User: How can a small protein grip exposed strands where greasy side chains lie beside charged ones, and backbone groups need partners? The target is holo-[acyl-carrier-protein] synthase from Actinomycetota, and the binder has 91 residues.

Target: MQVVTGIDVVEVERFRTVLLRTPTLAERVFTEAERDSAKGRPAQLAGRFAVKEAALKALGVGIGAVPLRELEVVSDPSGAPRLELGPGARALADRRGWSSVSCSISHERSVAVAVVVALVV

Starting binder: MSDIDELADKFAEVFGKKIDEIVDKAIELLKKDEKGEKVEFVLKLDEDVPFKIYLKAGKKKNLGVDEEVVKKALRKMLEKSIEKAKELFSQ

The predicted pose of the binder on its target:
Amino acid sequence: MQVVTGIDVVEVERFRTVLLRTPTLAERVFTEAERDSAKGRPAQLAGRFAVKEAALKALGVGIGAVPLRELEVVSDPSGAPRLELGPGARALADRRGWSSVSCSISHERSVAVAVVVALVV
Amino acid sequence: MSDIDELADKFAEVFGKKIDEIVDKAIELLKKDEKGEKVEFVLKLDEDVPFKIYLKAGKKKNLGVDEEVVKKALRKMLEKSIEKAKELFSQ
């Protein structure tokens, strides 16, 4: 049994600039539910993006291996983030031996930081 | 169940000893003018249970962020990684 962890740091204002320069990017990266819950706030979207990148790191793959929309970040009733895997992402996680996964997001002024932790059997 | 608790404690001990090293390395990556750098830490809790950390810092042409803010954020997240792993061990 192994523990794998992916961590990513996103600078919020730089992320905001990228979204502004590429109007369709938010739709390609985030589900409608993710965009709705963030209410257009760059810090919220940056945090979710950091989770997606951290998940790719924990999976040991680069961007493009799985559609980022399949690494969906939802909020539980307490407001804590939860990573939901779409079909392709789940298939990859299964091949990697993932039995369970958890995530967390933190905002510290101008950065969003995320962690993804998975058990590997 | 004591085996699961023991593994969680070993994970927390080893990871805790490495937190400052990981934070310092992440800061180095944030200061670089290059995108997409990875840092992989493989922490062996015992011979059969490796722990891996992948860090990716975005490219910074103009880092206006206080380094101490980033250190605080990373330390907090790394400590939460321990907490999350212990929760997963307990399921």

Expert: It has to replace water with contacts suited to each patch. The starting binder's second strand pairs with the target backbone from V3 to I7, its second helix covers target strands between S100 and L119, and the loop between them lies near target E11 and R14. All structures and outcomes here are computed, and only experiments could confirm them. Each trial makes swaps in the best binder so far, called the reference.

User: What do F51Q in the second strand and N62S in the following loop do?

Expert: The modelled interface deteriorates, so the start remains the reference. Binder F51 rests against target V3 and T5, while N62 only grazes target E11 and R14. The variant cannot be placed reliably, leaving its contacts unknown and neither swap singled out.

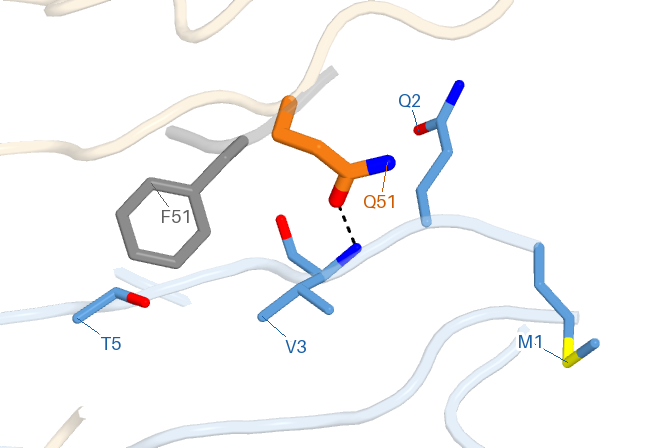
F51Q near target M1, Q2, V3 and T5, with the old side chain gray, the new one orange and target residues blue. Here and below, any dashes link polar atoms that lie close in one sampled model; some don't hold up in repeat predictions, and the text doesn't count them.

User: What about Y54S in that strand, with K61L, N62S and L63E in the loop?

Expert: This comes out ahead in the prediction and becomes the reference. Binder S62 hydrogen-bonds to target E11 and R14, and L61 now leans on E11. Binder S54 keeps the backbone bond to target T5 but loses tyrosine's contacts with I7 and K57; binder E63 makes no lasting contact. The loop's closer fit may explain the gain, though four swaps share it.

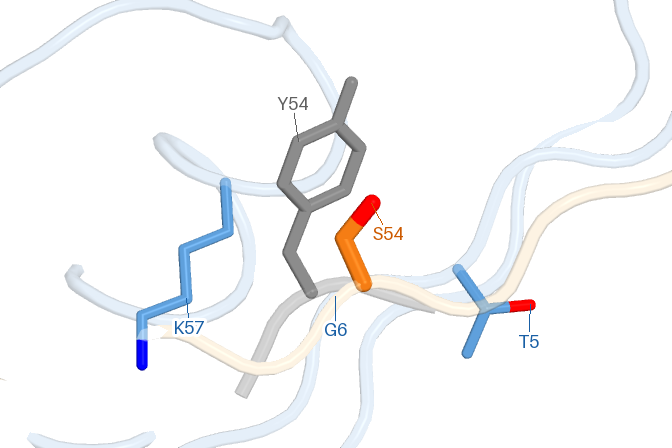
Y54S beside target T5, G6 and K57.

User: And L7I in the first helix, P50L in the second strand, S62D, and L88Y in the second helix?

Expert: The variant falls behind in the prediction, with no dependable placement. In the reference, binder L7 touches target M1, P50 skims M1 to V3, and L88 nestles among target S100 to S102 and V117 to L119. Tyrosine might crowd that patch, or aspartate repel target E11.

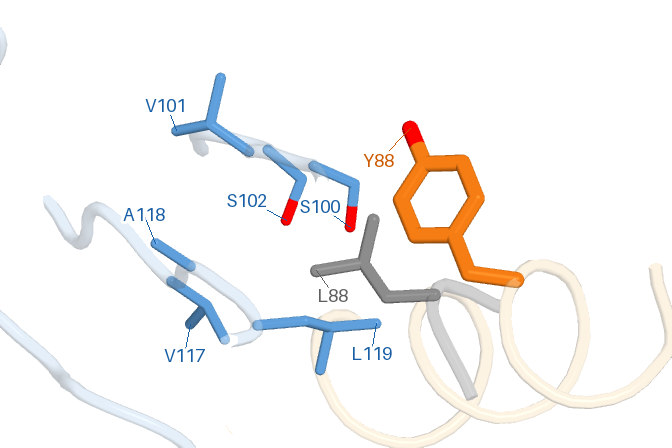
L88Y among target S100 to S102 and V117 to L119.

User: How do S54A, L61E and L88Y fare?

Expert: The modelled interface deteriorates sharply, and the binder's position becomes uncertain. Alanine could in principle keep the backbone bond of binder S54. L61E, however, puts a negative charge where leucine touches target E11, a plausible source of repulsion alongside any crowding from tyrosine.

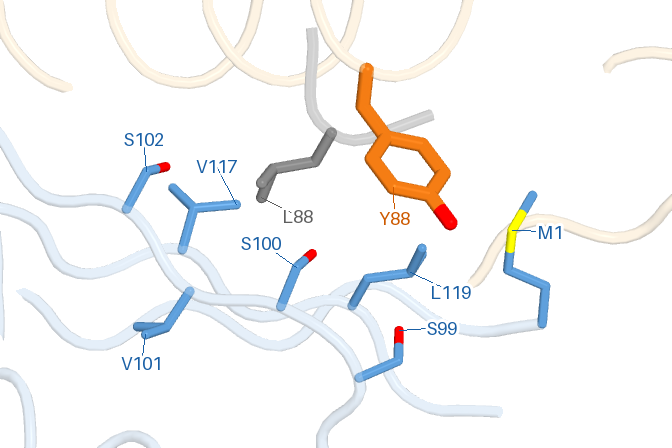
L88Y near target M1, S99 to S102, V117 and L119.

User: What follows from K60I in the loop and A85N in the second helix?

Expert: They come out behind in the prediction, without a trustworthy arrangement. Binder K60 bonds to target R14 through its backbone, and A85 brushes target V117. Branched isoleucine might reshape the loop, while polar asparagine may suit a greasy neighbor poorly.

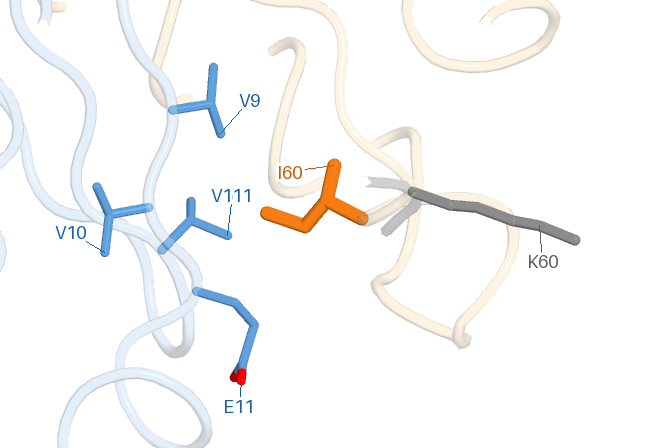
K60I near target V9, V10, E11 and V111.

User: Suppose the strand takes I53H and S54L, together with L88H.

Expert: The prediction puts this far behind. Binder I53 lies against target T5, beside the backbone bond from S54, and L88 sits by target V117 and L119. Two hydrophobic contacts are handed to polar rings, which may be costly, but no reliable complex emerges to show it.

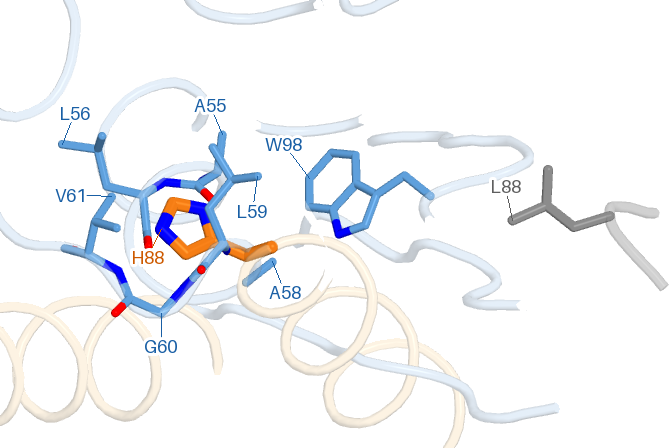
L88H, with the variant laid onto the earlier design's pose, near target A55, L56, A58 to V61 and W98.

User: How about the loop swaps L61V and D66I?

Expert: Here the modelled interface deteriorates greatly, and the docking is unresolved. Binder D66 forms a salt bridge with target R109, which isoleucine cannot do. Valine also offers less reach than binder L61 has toward target E11, so either could contribute.

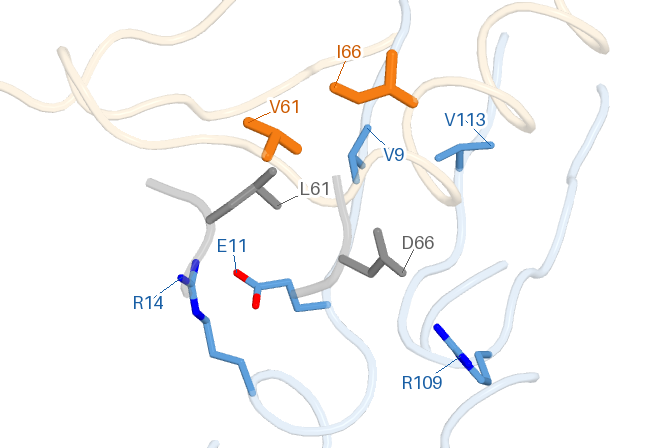
L61V and D66I, with the variant laid onto the earlier design's pose, near target V9, E11, R14, R109 and V113.

User: What happens with S62Q, plus K84Y in the second helix?

Expert: The pair comes out well behind in the prediction. Binder S62 bonds to target E11 and R14 at short range, and flexible K84 lies along target S102. Both replacements are bulkier and may fit poorly, though the variant's placement is too doubtful to tell.

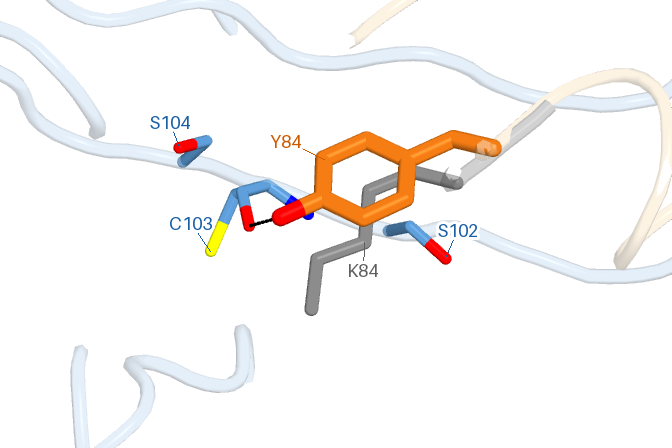
K84Y beside target S102, C103 and S104.

User: And I53W, with K72F and L74I in the second helix?

Expert: The modelled interface deteriorates, leaving no credible binding geometry. Binder I53, K72 and L74 touch target T5, E108 and V113, respectively. Tryptophan demands more room, and phenylalanine removes a positive charge beside a glutamate, but their effects cannot be separated.

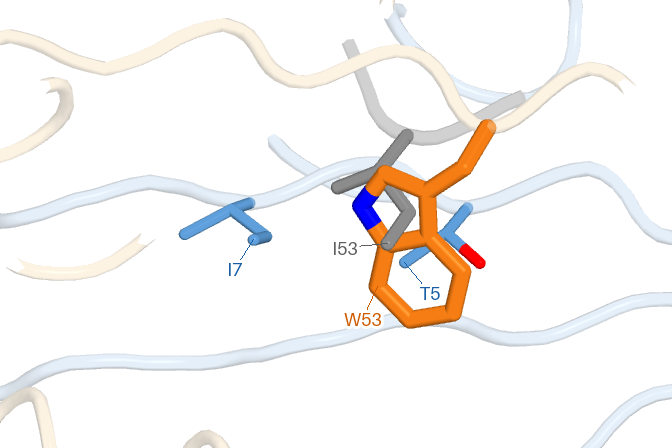
I53W, with the variant laid onto the earlier design's pose, beside target T5 and I7.

User: What do L30M in the first helix and P50S do?

Expert: The modelled interface improves, and both swaps enter the reference. Binder M30 touches target V9, as leucine does. Where proline only skims the target, S50 makes backbone bonds with target M1 and V3 and a hydrogen bond to Q2; binder D48 also pairs with M1. Proline lacks a backbone NH, so replacing it probably lets the strand pairing extend.

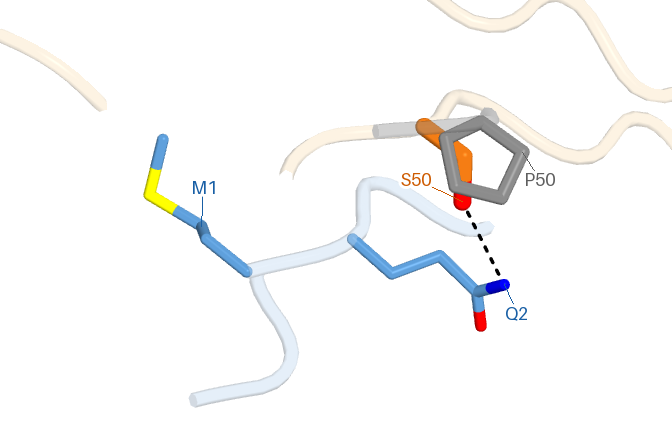
P50S beside target M1 and Q2.

User: What about S2I, near the binder's N terminus, with L74I?

Expert: This combination comes out ahead in the prediction and is carried forward. Binder position 2 has no steady contact either way, and I74 keeps target V9 while losing I7. Binder K52 gains target Q2, but M77 loses target I7 and S81 loses V115. These contacts do not readily explain the gain.

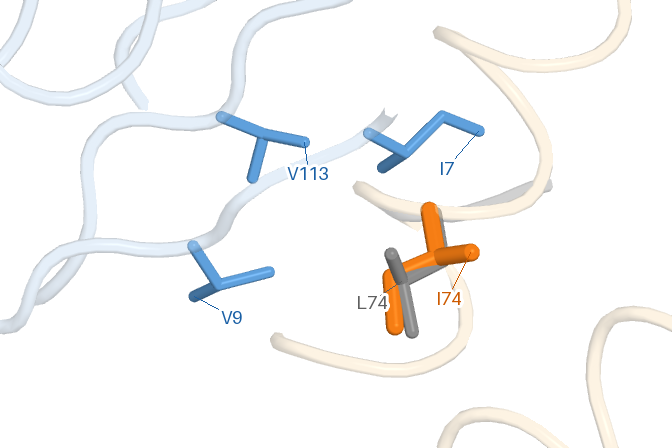
L74I near target I7, V9 and V113.

User: How does V14I in the first helix fare with F51Q?

Expert: It lands behind in the prediction. Binder position 14 stays off the target. Binder Q51 still touches target V3, and trades phenylalanine's nonpolar contact with T5 for a hydrogen bond. That looks chemically reasonable, so the loss has no clear cause at the interface.

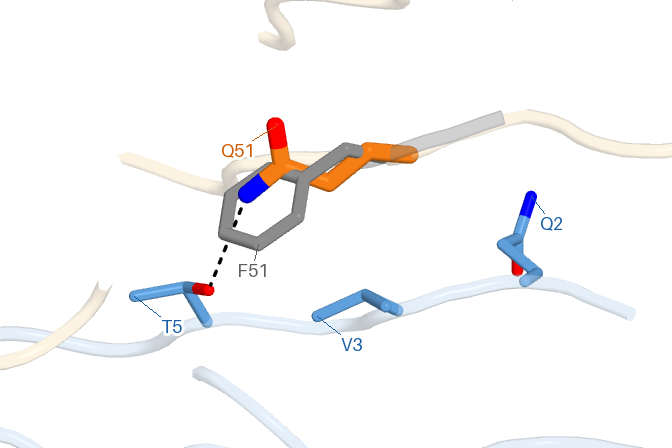
F51Q beside target Q2, V3 and T5.

User: And F15L, in the same helix, with F51Q?

Expert: The modelled interface improves, making this the reference. Binder Q51 again touches target V3 and bonds to T5, while position 15 contacts nothing steadily. Binder F11, K84 and L88 gain target V3, C103 and L119, respectively, and M77 loses I105 and S106. Since F51Q appears in both gains and losses, its value probably depends on the surrounding binder residues.

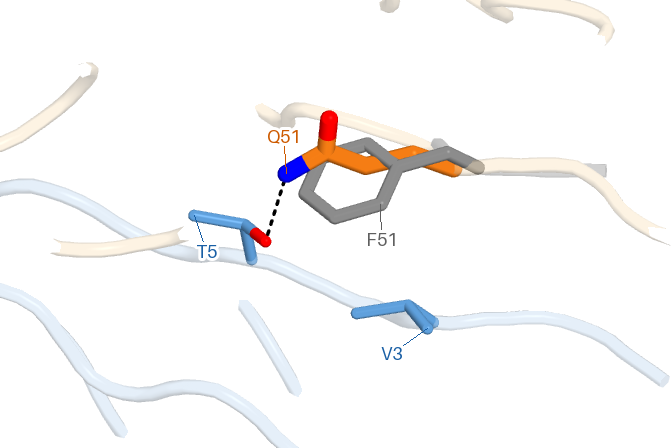
F51Q beside target V3 and T5.

User: What comes of F11L in the first helix and S62E?

Expert: The modelled interface deteriorates. Binder L11 loses phenylalanine's contact with target V3. Binder E62 keeps the backbone bond to target E11 and adds a salt bridge to R14, but gives up serine's side-chain bond to E11. The lost contacts, or the two neighboring acids, may outweigh that bridge.

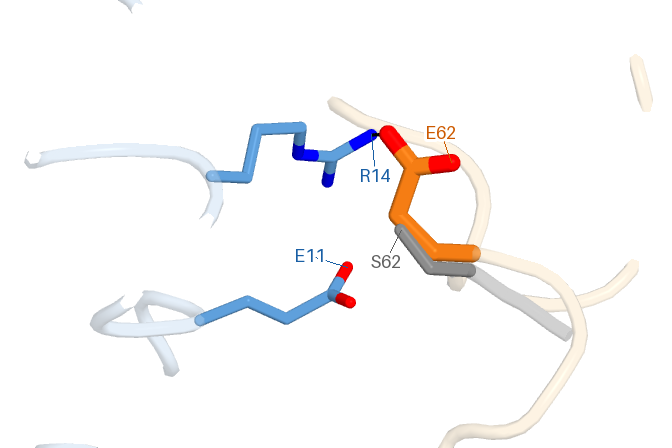
S62E beside target E11 and R14.

User: What about A73H in the second helix, with L88Y?

Expert: That comes out far behind in the prediction, with no settled placement. Binder A73 sits against target E108 and V113, where a ring may not fit. Every variant carrying Y88 so far also falls behind, which suggests a poor match by target V117 and L119, although it is never tested alone.

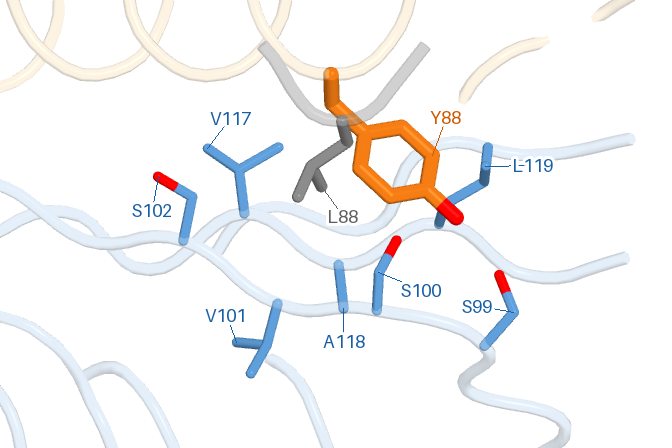
L88Y, with the variant laid onto the earlier design's pose, near target S99 to S102 and V117 to L119.

User: And A73Q with S81M, along the same helix?

Expert: The modelled interface deteriorates markedly. Binder Q73 adds hydrogen bonds to target S106 and E108, and M81 presses on target T5, V115 and V117, which serine only brushes. Yet binder F11 loses target V3, and D48 and V49 lose M1. The larger side chains may shift the binder, gaining local contacts at the expense of the strand's end.

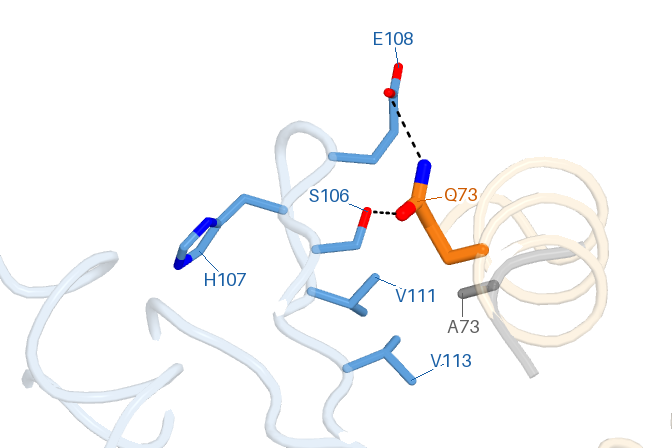
A73Q near target S106, H107, E108, V111 and V113.

User: How do Q51I and L88I compare?

Expert: The prediction is essentially level, so the reference stays. Binder I51 keeps target V3 but loses the T5 hydrogen bond. Binder I88 retains leucine's neighbors, adding target V3 and a backbone bond to S100. With small gains and losses elsewhere, both positions appear to tolerate isoleucine, at least together.

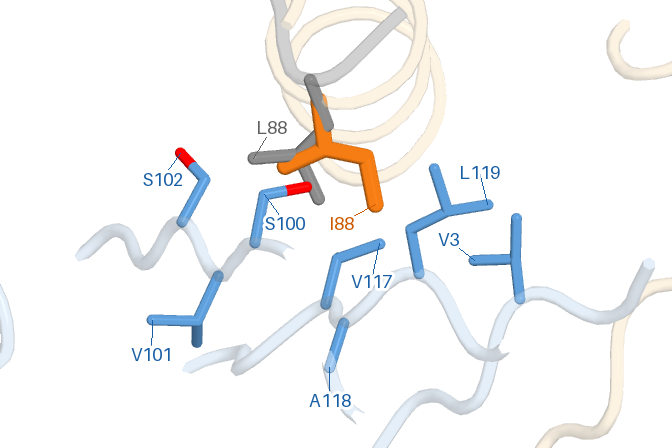
L88I among target V3, S100 to S102 and V117 to L119.

User: What do the loop swaps L45P and D46S do with F89L, in the second helix?

Expert: They come out ahead in the prediction and join the reference. Binder positions 45 and 46 stay clear of the target, while L89 keeps target M1 and L119 but loses V3. Binder S50 and K84 also lose target Q2 and C103, respectively. Contacts do not account for the gain; proline might stiffen the loop.

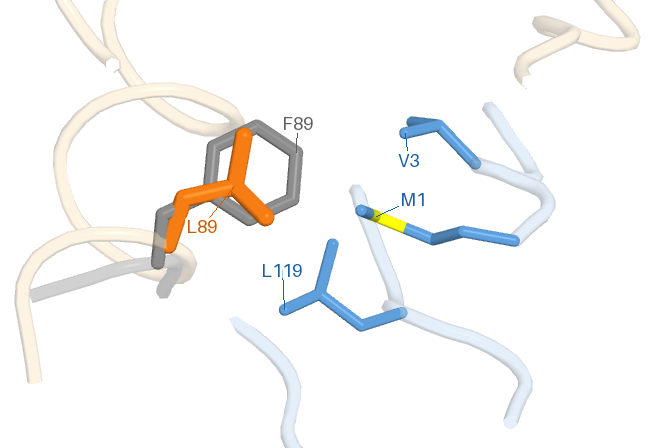
F89L near target M1, V3 and L119.

User: Which design is best overall, and what does this target want?

Expert: That last reference is best, far ahead of the start in the prediction and with a confidently modelled interface.

Final binder: MIDIDELADKFAEVLGKKIDEIVDKAIELMKKDEKGEKVEFVLKPSEDVSQKISLKAGKKLSEGVDEEVVKKAIRKMLEKSIEKAKELLSQ

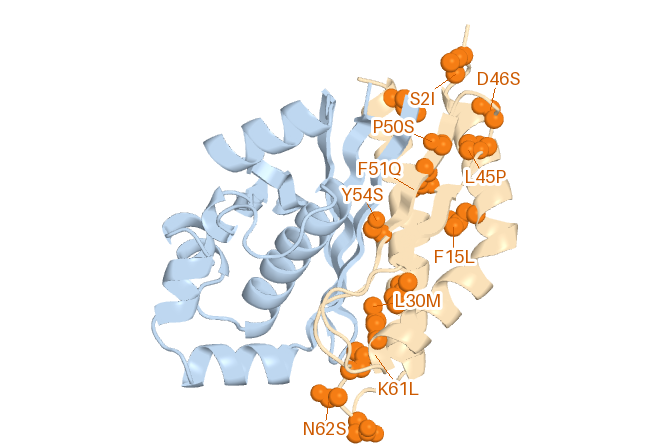
The whole final complex, with the target pale blue, the binder pale orange and side chains that differ from the start as orange spheres.

The predictions favor backbone pairing from binder D48, S50, K52 and S54 to target M1, V3, T5 and I7, with serine preferred to proline at 50. Binder position 51 can take glutamine, depending on its surroundings. In the loop, they favor leucine at 61 and small, polar serine at 62 against target E11 and R14. Binder D66 and K76 supply opposite charges for target R109 and E108.

Hydrophobic binder residues cover the rest: M30 and I74 on target V9, L55, M77 and L78 on I7, and L88 and L89 around L119. Position 88 suits leucine or isoleucine, and 73 alanine.

The predictions argue against rings at binder 53 or 88, extra bulk at 73, acids at 61 or 62, and losing the charge at 66. Because the swaps come in groups, these remain inferences about individual positions.